Researcher: The target is a type III pantothenate kinase from Pseudomonadota: MILVVDIGNTRIKWAFVSGRGLIDPGEAVHERTPGAALESLAKAAPGRPDRVVAVNVAGKDFVSAFTEMVERRWDLAPEFVNTGRQGHGVRCAYADPSRMGSDRWVALIAGFRLAAGAACVIDAGTAVTLDAVDSGGRHLGGLILAGPRVIAAALDRHTSGIGETRGHSRPARGAAVLGSSTDEAVAKGAMLGLAGALDRAMSAVTGELDEQPAVYLTGGDATTLAPWLEIPCEHRPYLVLEGLGSIAGALDLRPPGR

The starting minibinder is: MVVNMSMLSLLLALAKGLIAAARRRRGGRGDEDDLRWLETYAAQLERLLVNMERRAASGNDDDDDRARVYISDRNYARIVRIAERYRRRRR

Backbone model:
Amino acid sequence: MILVVDIGNTRIKWAFVSGRGLIDPGEAVHERTPGAALESLAKAAPGRPDRVVAVNVAGKDFVSAFTEMVERRWDLAPEFVNTGRQGHGVRCAYADPSRMGSDRWVALIAGFRLAAGAACVIDAGTAVTLDAVDSGGRHLGGLILAGPRVIAAALDRHTSGIGETRGHSRPARGAAVLGSSTDEAVAKGAMLGLAGALDRAMSAVTGELDEQPAVYLTGGDATTLAPWLEIPCEHRPYLVLEGLGSIAGALDLRPPGR
Amino acid sequence: MVVNMSMLSLLLALAKGLIAAARRRRGGRGDEDDLRWLETYAAQLERLLVNMERRAASGNDDDDDRARVYISDRNYARIVRIAERYRRRRR
């Protein structure tokens, strides 16, 4: 089995890969608890993996600890996937591909293969990202937006009275559009603004594509954001891990006959 | 709201039926707006459903229960309103 690992800025996610899919997916916060996060991954492993394939957007200290743990425990070197000029049927839009986060690149490849055609990927993490690819594999570029917790934190830091909200509520898409408290106003405002921007972006991108894209939604805030979006989307909670499995040749994401 | 492949298939079939009904009529302003919206919405639903059905038929996606489709409540309510309007216009 292959171990696939998504090393984000605040969370590490992992799964084992068989030809049938992801096995025992797990995650841990690593930002302030790197040792506990690595221990959780190590305990989740049913045995020594044949390969460790990873994507990394975290700082050097955590990645070094991760690499050391993998080497010490399994006598393996992790294989890191990086954004390239092109690969796996996709051509990167960035003038310098190394400037595009490798997690976005991997997720876009996964979306392209799942769609077997034009695709858009929305990753609702700490930042919310959108990337699009046409049916020929040309990356059109993307957007990076502040996620809802980042928005709430920025408002708390820069405006009086908002600090009392604590930012703990997770607004449901209810009947009322407007909030009737500061907490509700901040939470609903963040979600509506994000969803409105994404829906508007999707409309513009679809006009450029001559083909309706399949839309995939992932990330830790996907389930909170999804009720606010108007465009239909397929939720794939481990899209980056699926992309790594596909890139490693262990998982086939393409629909049959495509 | 969250739907599975069966509900998605039913919504697509409904949208296609309403498109056919709308095309048979001389357009008022509302009927043409509904037709354009229905054509877009059906294309969006179909884009997801076709690939989901192919993956399910192959047995190639053992974690299919984790794949969920989100559709907006507003768009669901709109297709229901259009369907009700054509039901009242029966000829």

Where do they meet?

Modeller: The binder's second helix lies across target Ala115, Ala214, Pro232 and Pro255, while its second strand pairs with target Cys233 and His235. All structures and binding effects here are computed, not measured.

Researcher: The first round puts tyrosine in place of binder Asp61 and Arg68, and leucine in place of Ala67. Asp61 forms a salt bridge with target Arg236, Arg68 bonds backbone to backbone with His235, and Ala67 only grazes the target.

Modeller: The modelled interaction gets much weaker. The backbone bond survives, and Tyr61 reaches target Arg20, Glu242 and Leu253, but that apparently cannot repay the lost salt bridge.

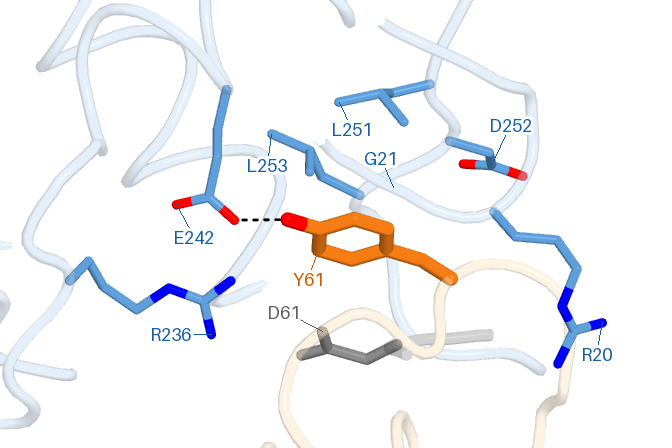
Tyrosine in place of Asp61 near target Arg20, Arg236 and Glu242, with the old side chain gray, the new orange and the target blue. Here and below, any dashes link polar atoms that lie close in one sampled model; a bond that most other predictions lack is treated as absent in the text.

Researcher: Back on the starting design, what about methionine in place of Gln44, serine in place of Ala67 and glutamate in place of Tyr70? Gln44 touches target Gln212 and Pro232; Tyr70, on the strand, rests against Ala226 and His235 and pairs with Cys233.

Modeller: That greatly weakens the modelled interaction, and the pose shifts. Met44 still touches Pro232, but Glu70 holds nothing steadily. A charge probably suits this partly nonpolar patch poorly.

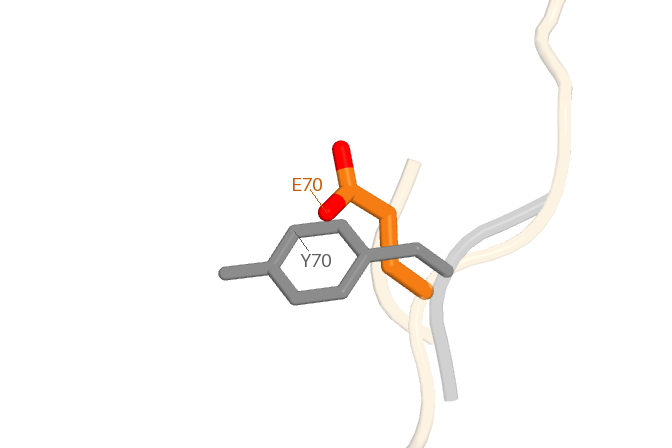
Glutamate in place of Tyr70, with the old binder overlaid on the new pose and no target residue near enough to draw.

Researcher: Next come leucine in place of Tyr70, phenylalanine in place of Trp37, glutamine in place of Glu53 and isoleucine in place of Asn60. Apart from Tyr70, only Asn60 reaches the target, faintly.

Modeller: The modelled interaction gets stronger, making this the running best. Leu70 keeps tyrosine's contacts, suggesting an aliphatic side chain suffices, and binder Ile71 now meets target Pro232. No single mutation can take the credit.

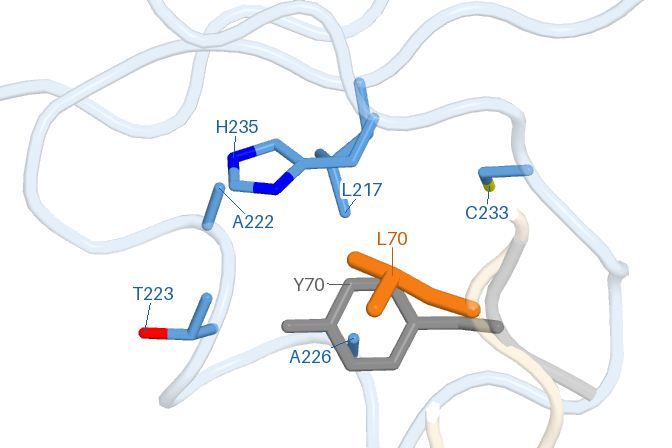
Leucine in place of Tyr70, near target Leu217, Ala226 and His235.

Researcher: Now lysine in place of Arg55, phenylalanine in place of Val69 and asparagine in place of Ser72? Arg55 bonds to target Leu114's backbone and forms a salt bridge with Glu234; the others make glancing contact.

Modeller: The modelled interaction is far weaker, with no reliable pose. Lysine may be unable to reproduce arginine's several bonds, or phenylalanine may crowd the strand.

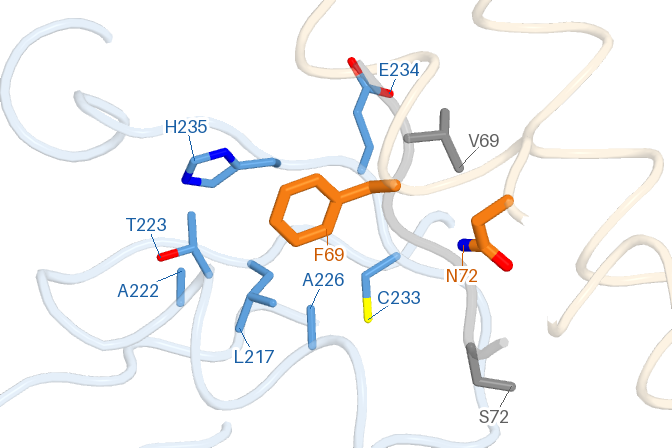
Phenylalanine in place of Val69 and asparagine in place of Ser72, near target Cys233 and Glu234.

Researcher: Consider methionine in place of Leu45, threonine in place of Arg47 and alanine in place of Ser58. Leu45 touches target Pro232 and Ser58 touches Pro256. Arg47 has several backbone hydrogen bonds and a salt bridge to target Glu211.

Modeller: A stronger modelled interaction makes this the new running best. Thr47 gives up those bonds but stays against Gln212 and Ala214; Met45 only skims Pro232, and Ala58 keeps Pro256. Binder Ile60 settles onto target Leu253, Arg254 and Pro255, which may explain the gain.

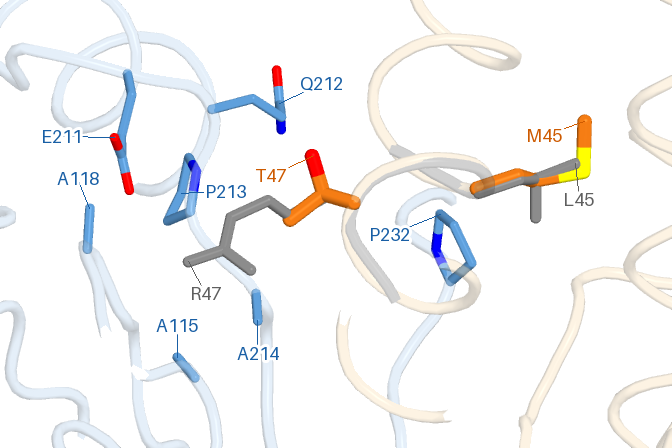
Threonine in place of Arg47 and methionine in place of Leu45, near target Gln212, Ala214 and Pro232.

Researcher: Take phenylalanine in place of Tyr41 and Ala43, asparagine in place of Gln44 and threonine in place of Val69. Tyr41 and Gln44 lean on target Pro232; the others hardly make contact.

Modeller: The binder cannot be placed confidently, and the modelled interaction weakens sharply. Disturbed packing around Pro232 is one possible cause.

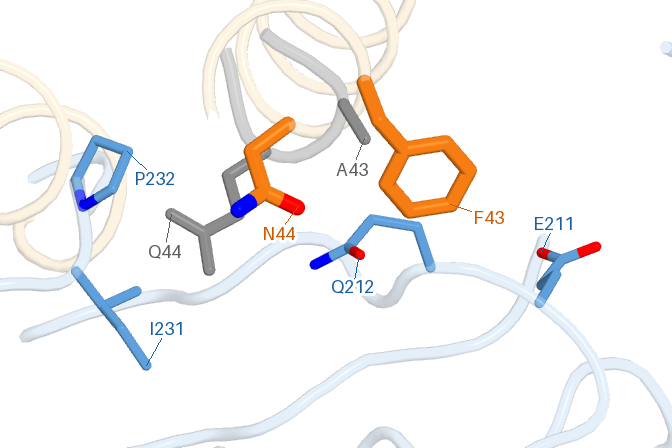
Phenylalanine in place of Ala43 and asparagine in place of Gln44, overlaid on the earlier pose near target Gln212 and Pro232.

Researcher: How about isoleucine in place of Leu48, alanine in place of Leu70 and tyrosine in place of Asp73? Leu48 sits against target Ala214, Pro232 and Cys233, Leu70 against Ala226 and His235, and Asp73 has no steady partner.

Modeller: The modelled interaction gets much weaker, and the pose is uncertain. Isoleucine branches closer to the backbone and alanine is small, so both nonpolar contacts may suffer.

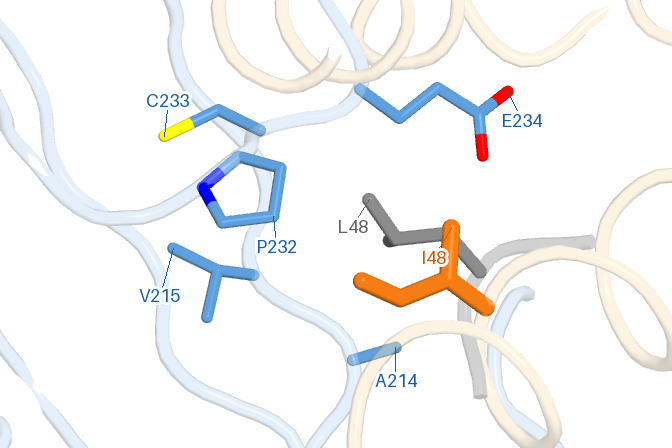
Isoleucine in place of Leu48, overlaid on the earlier pose near target Ala214, Pro232 and Cys233.

Researcher: And threonine in place of Gly28, arginine in place of Ile60 and serine in place of Asn75? Gly28 has no lasting contact, Ile60 covers target Asp252 through Pro255, and Asn75 bonds to Glu230's backbone.

Modeller: These weaken the modelled interaction. Ser75 keeps the bond. Arg60 gains a salt bridge to Asp252 but leaves the rest of that loop, probably a poor trade.

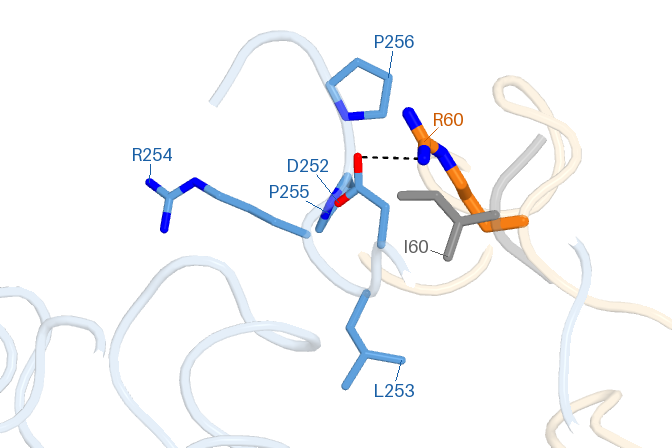
Arginine in place of Ile60, beside target Asp252 through Pro256.

Researcher: This round has serine in place of Thr47, proline in place of Leu48 and alanine in place of Asp62. The first two share target Ala214; Asp62 brushes Arg20.

Modeller: The modelled interaction becomes far weaker. Ser47 makes only faint contact, and Pro48 and Ala62 none that lasts. Proline likely distorts the helix as well as removing leucine's packing.

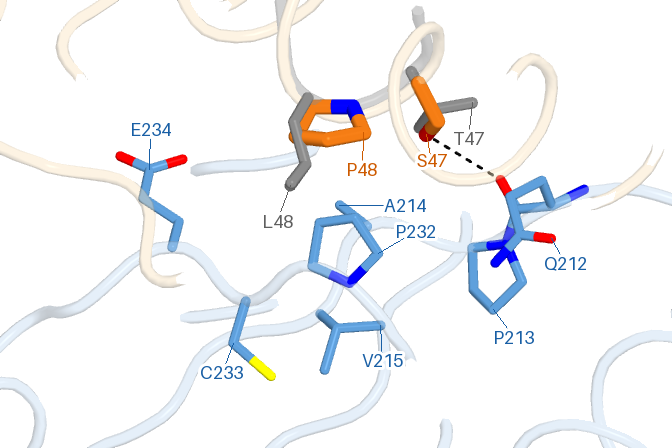
Serine in place of Thr47 and proline in place of Leu48, near target Ala214 and Pro232.

Researcher: What of glutamate in place of Ala43, methionine in place of Ala58 and glutamine in place of Arg74? Ala43 grazes target Gln212, Ala58 touches Pro256, and Arg74 forms a salt bridge with Glu230.

Modeller: The result is a weaker modelled interaction. Glu43 rests on Gln212, and Gln74 swaps the salt bridge for a hydrogen bond to target Arg173. Met58 reaches Pro255, perhaps displacing binder Ile60, which loses most of its packing.

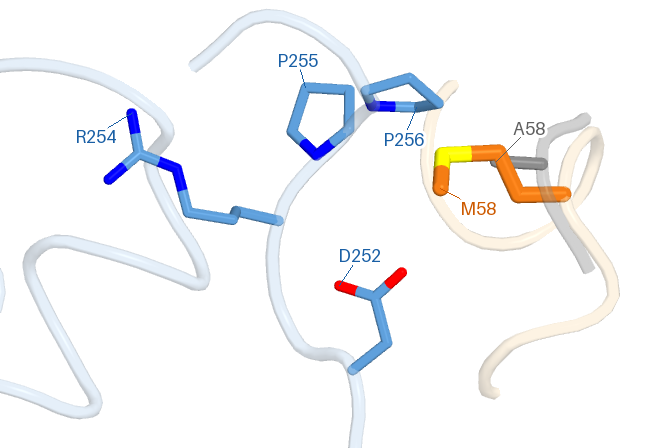
Methionine in place of Ala58, near target Pro255 and Pro256.

Researcher: Suppose we have serine in place of Leu48 and Arg54, lysine in place of Asn51 and methionine in place of Arg74. Leu48 and Arg74 sit as before; Asn51 touches target Ala115, and Arg54 touches Pro255 and Arg258.

Modeller: The modelled interaction weakens greatly, leaving no trustworthy pose. Small, polar serine seems a poor match for Leu48's patch, though any of these mutations could contribute.

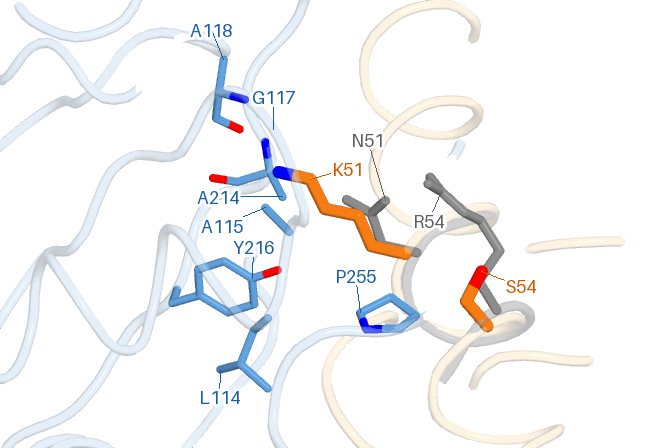
Serine in place of Arg54 and lysine in place of Asn51, overlaid on the earlier pose near target Ala115 and Pro255.

Researcher: Then lysine in place of Arg66 and proline in place of Val69 and Leu70? Of these, only Leu70 makes firm contact, including its backbone bond to target Cys233.

Modeller: No dependable pose emerges, and the modelled interaction is much weaker. Proline lacks a backbone amide hydrogen, so the strand pairing probably breaks.

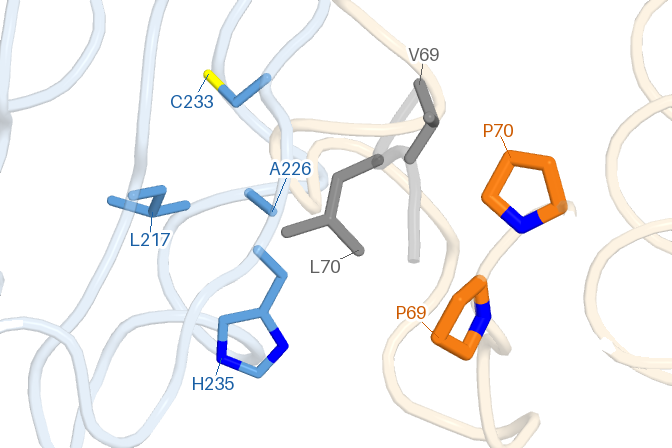
Proline in place of Val69 and Leu70, overlaid on the earlier pose near target Cys233 and His235.

Researcher: What happens with isoleucine in place of Ala43, valine in place of Leu48 and leucine in place of Arg68? Ala43 skims target Gln212, Leu48 spans Ala214, Pro232 and Cys233, and Arg68, in the running best, forms a salt bridge with Glu234.

Modeller: The modelled interaction gets weaker. Ile43 gains packing on Gln212, but Val48 reaches only Pro232, and Leu68 keeps just the backbone bond. Shorter reach and lost charge plausibly both matter.

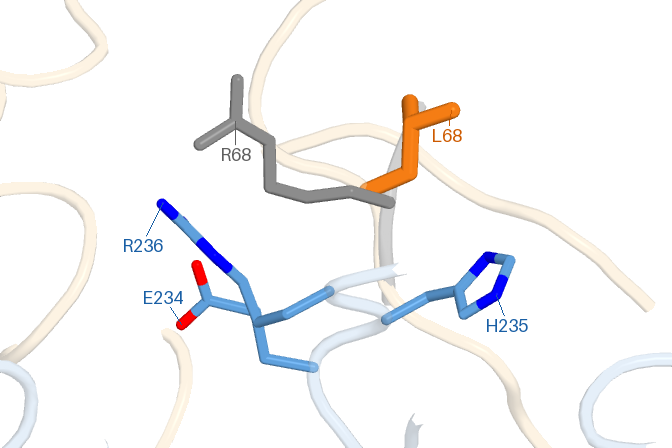
Leucine in place of Arg68, beside target Glu234, His235 and Arg236.

Researcher: And leucine in place of Asp61, isoleucine in place of Arg68 and asparagine in place of Val69? Asp61 pairs with target Arg236, Arg68 with Glu234, and Val69 grazes Cys233.

Modeller: Here the modelled interaction is far weaker. The backbone bond to His235 remains, but both salt bridges vanish, the likeliest cause.

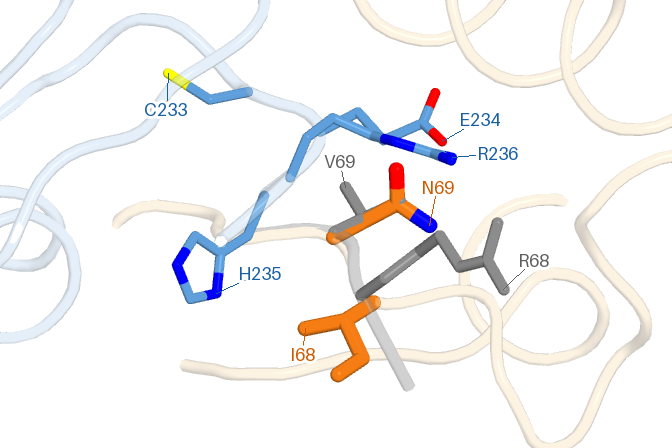
Isoleucine in place of Arg68 and asparagine in place of Val69, beside target Cys233 through Arg236.

Researcher: Which design is best overall?

Modeller: The running best from round five, which also carries round three's mutations. Its modelled interaction is much stronger than the starting design's, and its predicted interface is confident: MVVNMSMLSLLLALAKGLIAAARRRRGGRGDEDDLRFLETYAAQMETLLVNMQRRAAAGIDDDDDRARVLISDRNYARIVRIAERYRRRRR

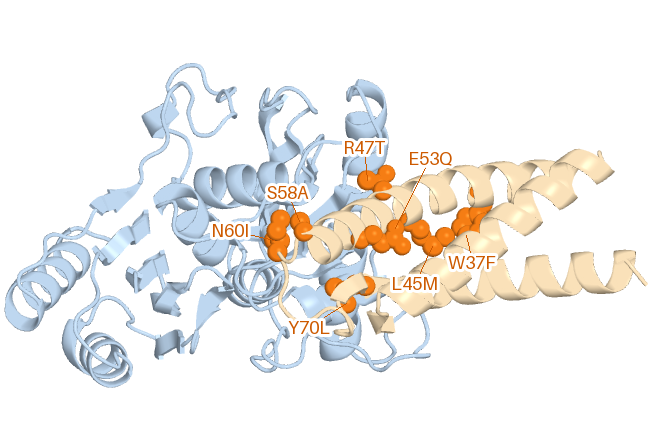
The final complex, with the target pale blue, the binder pale orange and changed side chains as orange spheres.

Researcher: So what does this target want?

Modeller: Mutations always come in groups, so individual roles are inferred. The predictions favor leucine at binder position 48 against target Ala214 and Pro232, and a substantial nonpolar side chain at 70, on a strand paired with Cys233 and His235. They favor Ile60 along the target's Asp252 to Pro255 loop, with a small residue at 58; position 47 can manage with threonine. Charges should complement the target: binder Arg55 and Arg68 for Glu234, Asp61 for Arg236, and Arg74 for Glu230. Avoid proline in the contacting helix or strand, shrinking Leu48, putting a charge at 70, or trading those salt bridges for nonpolar bulk.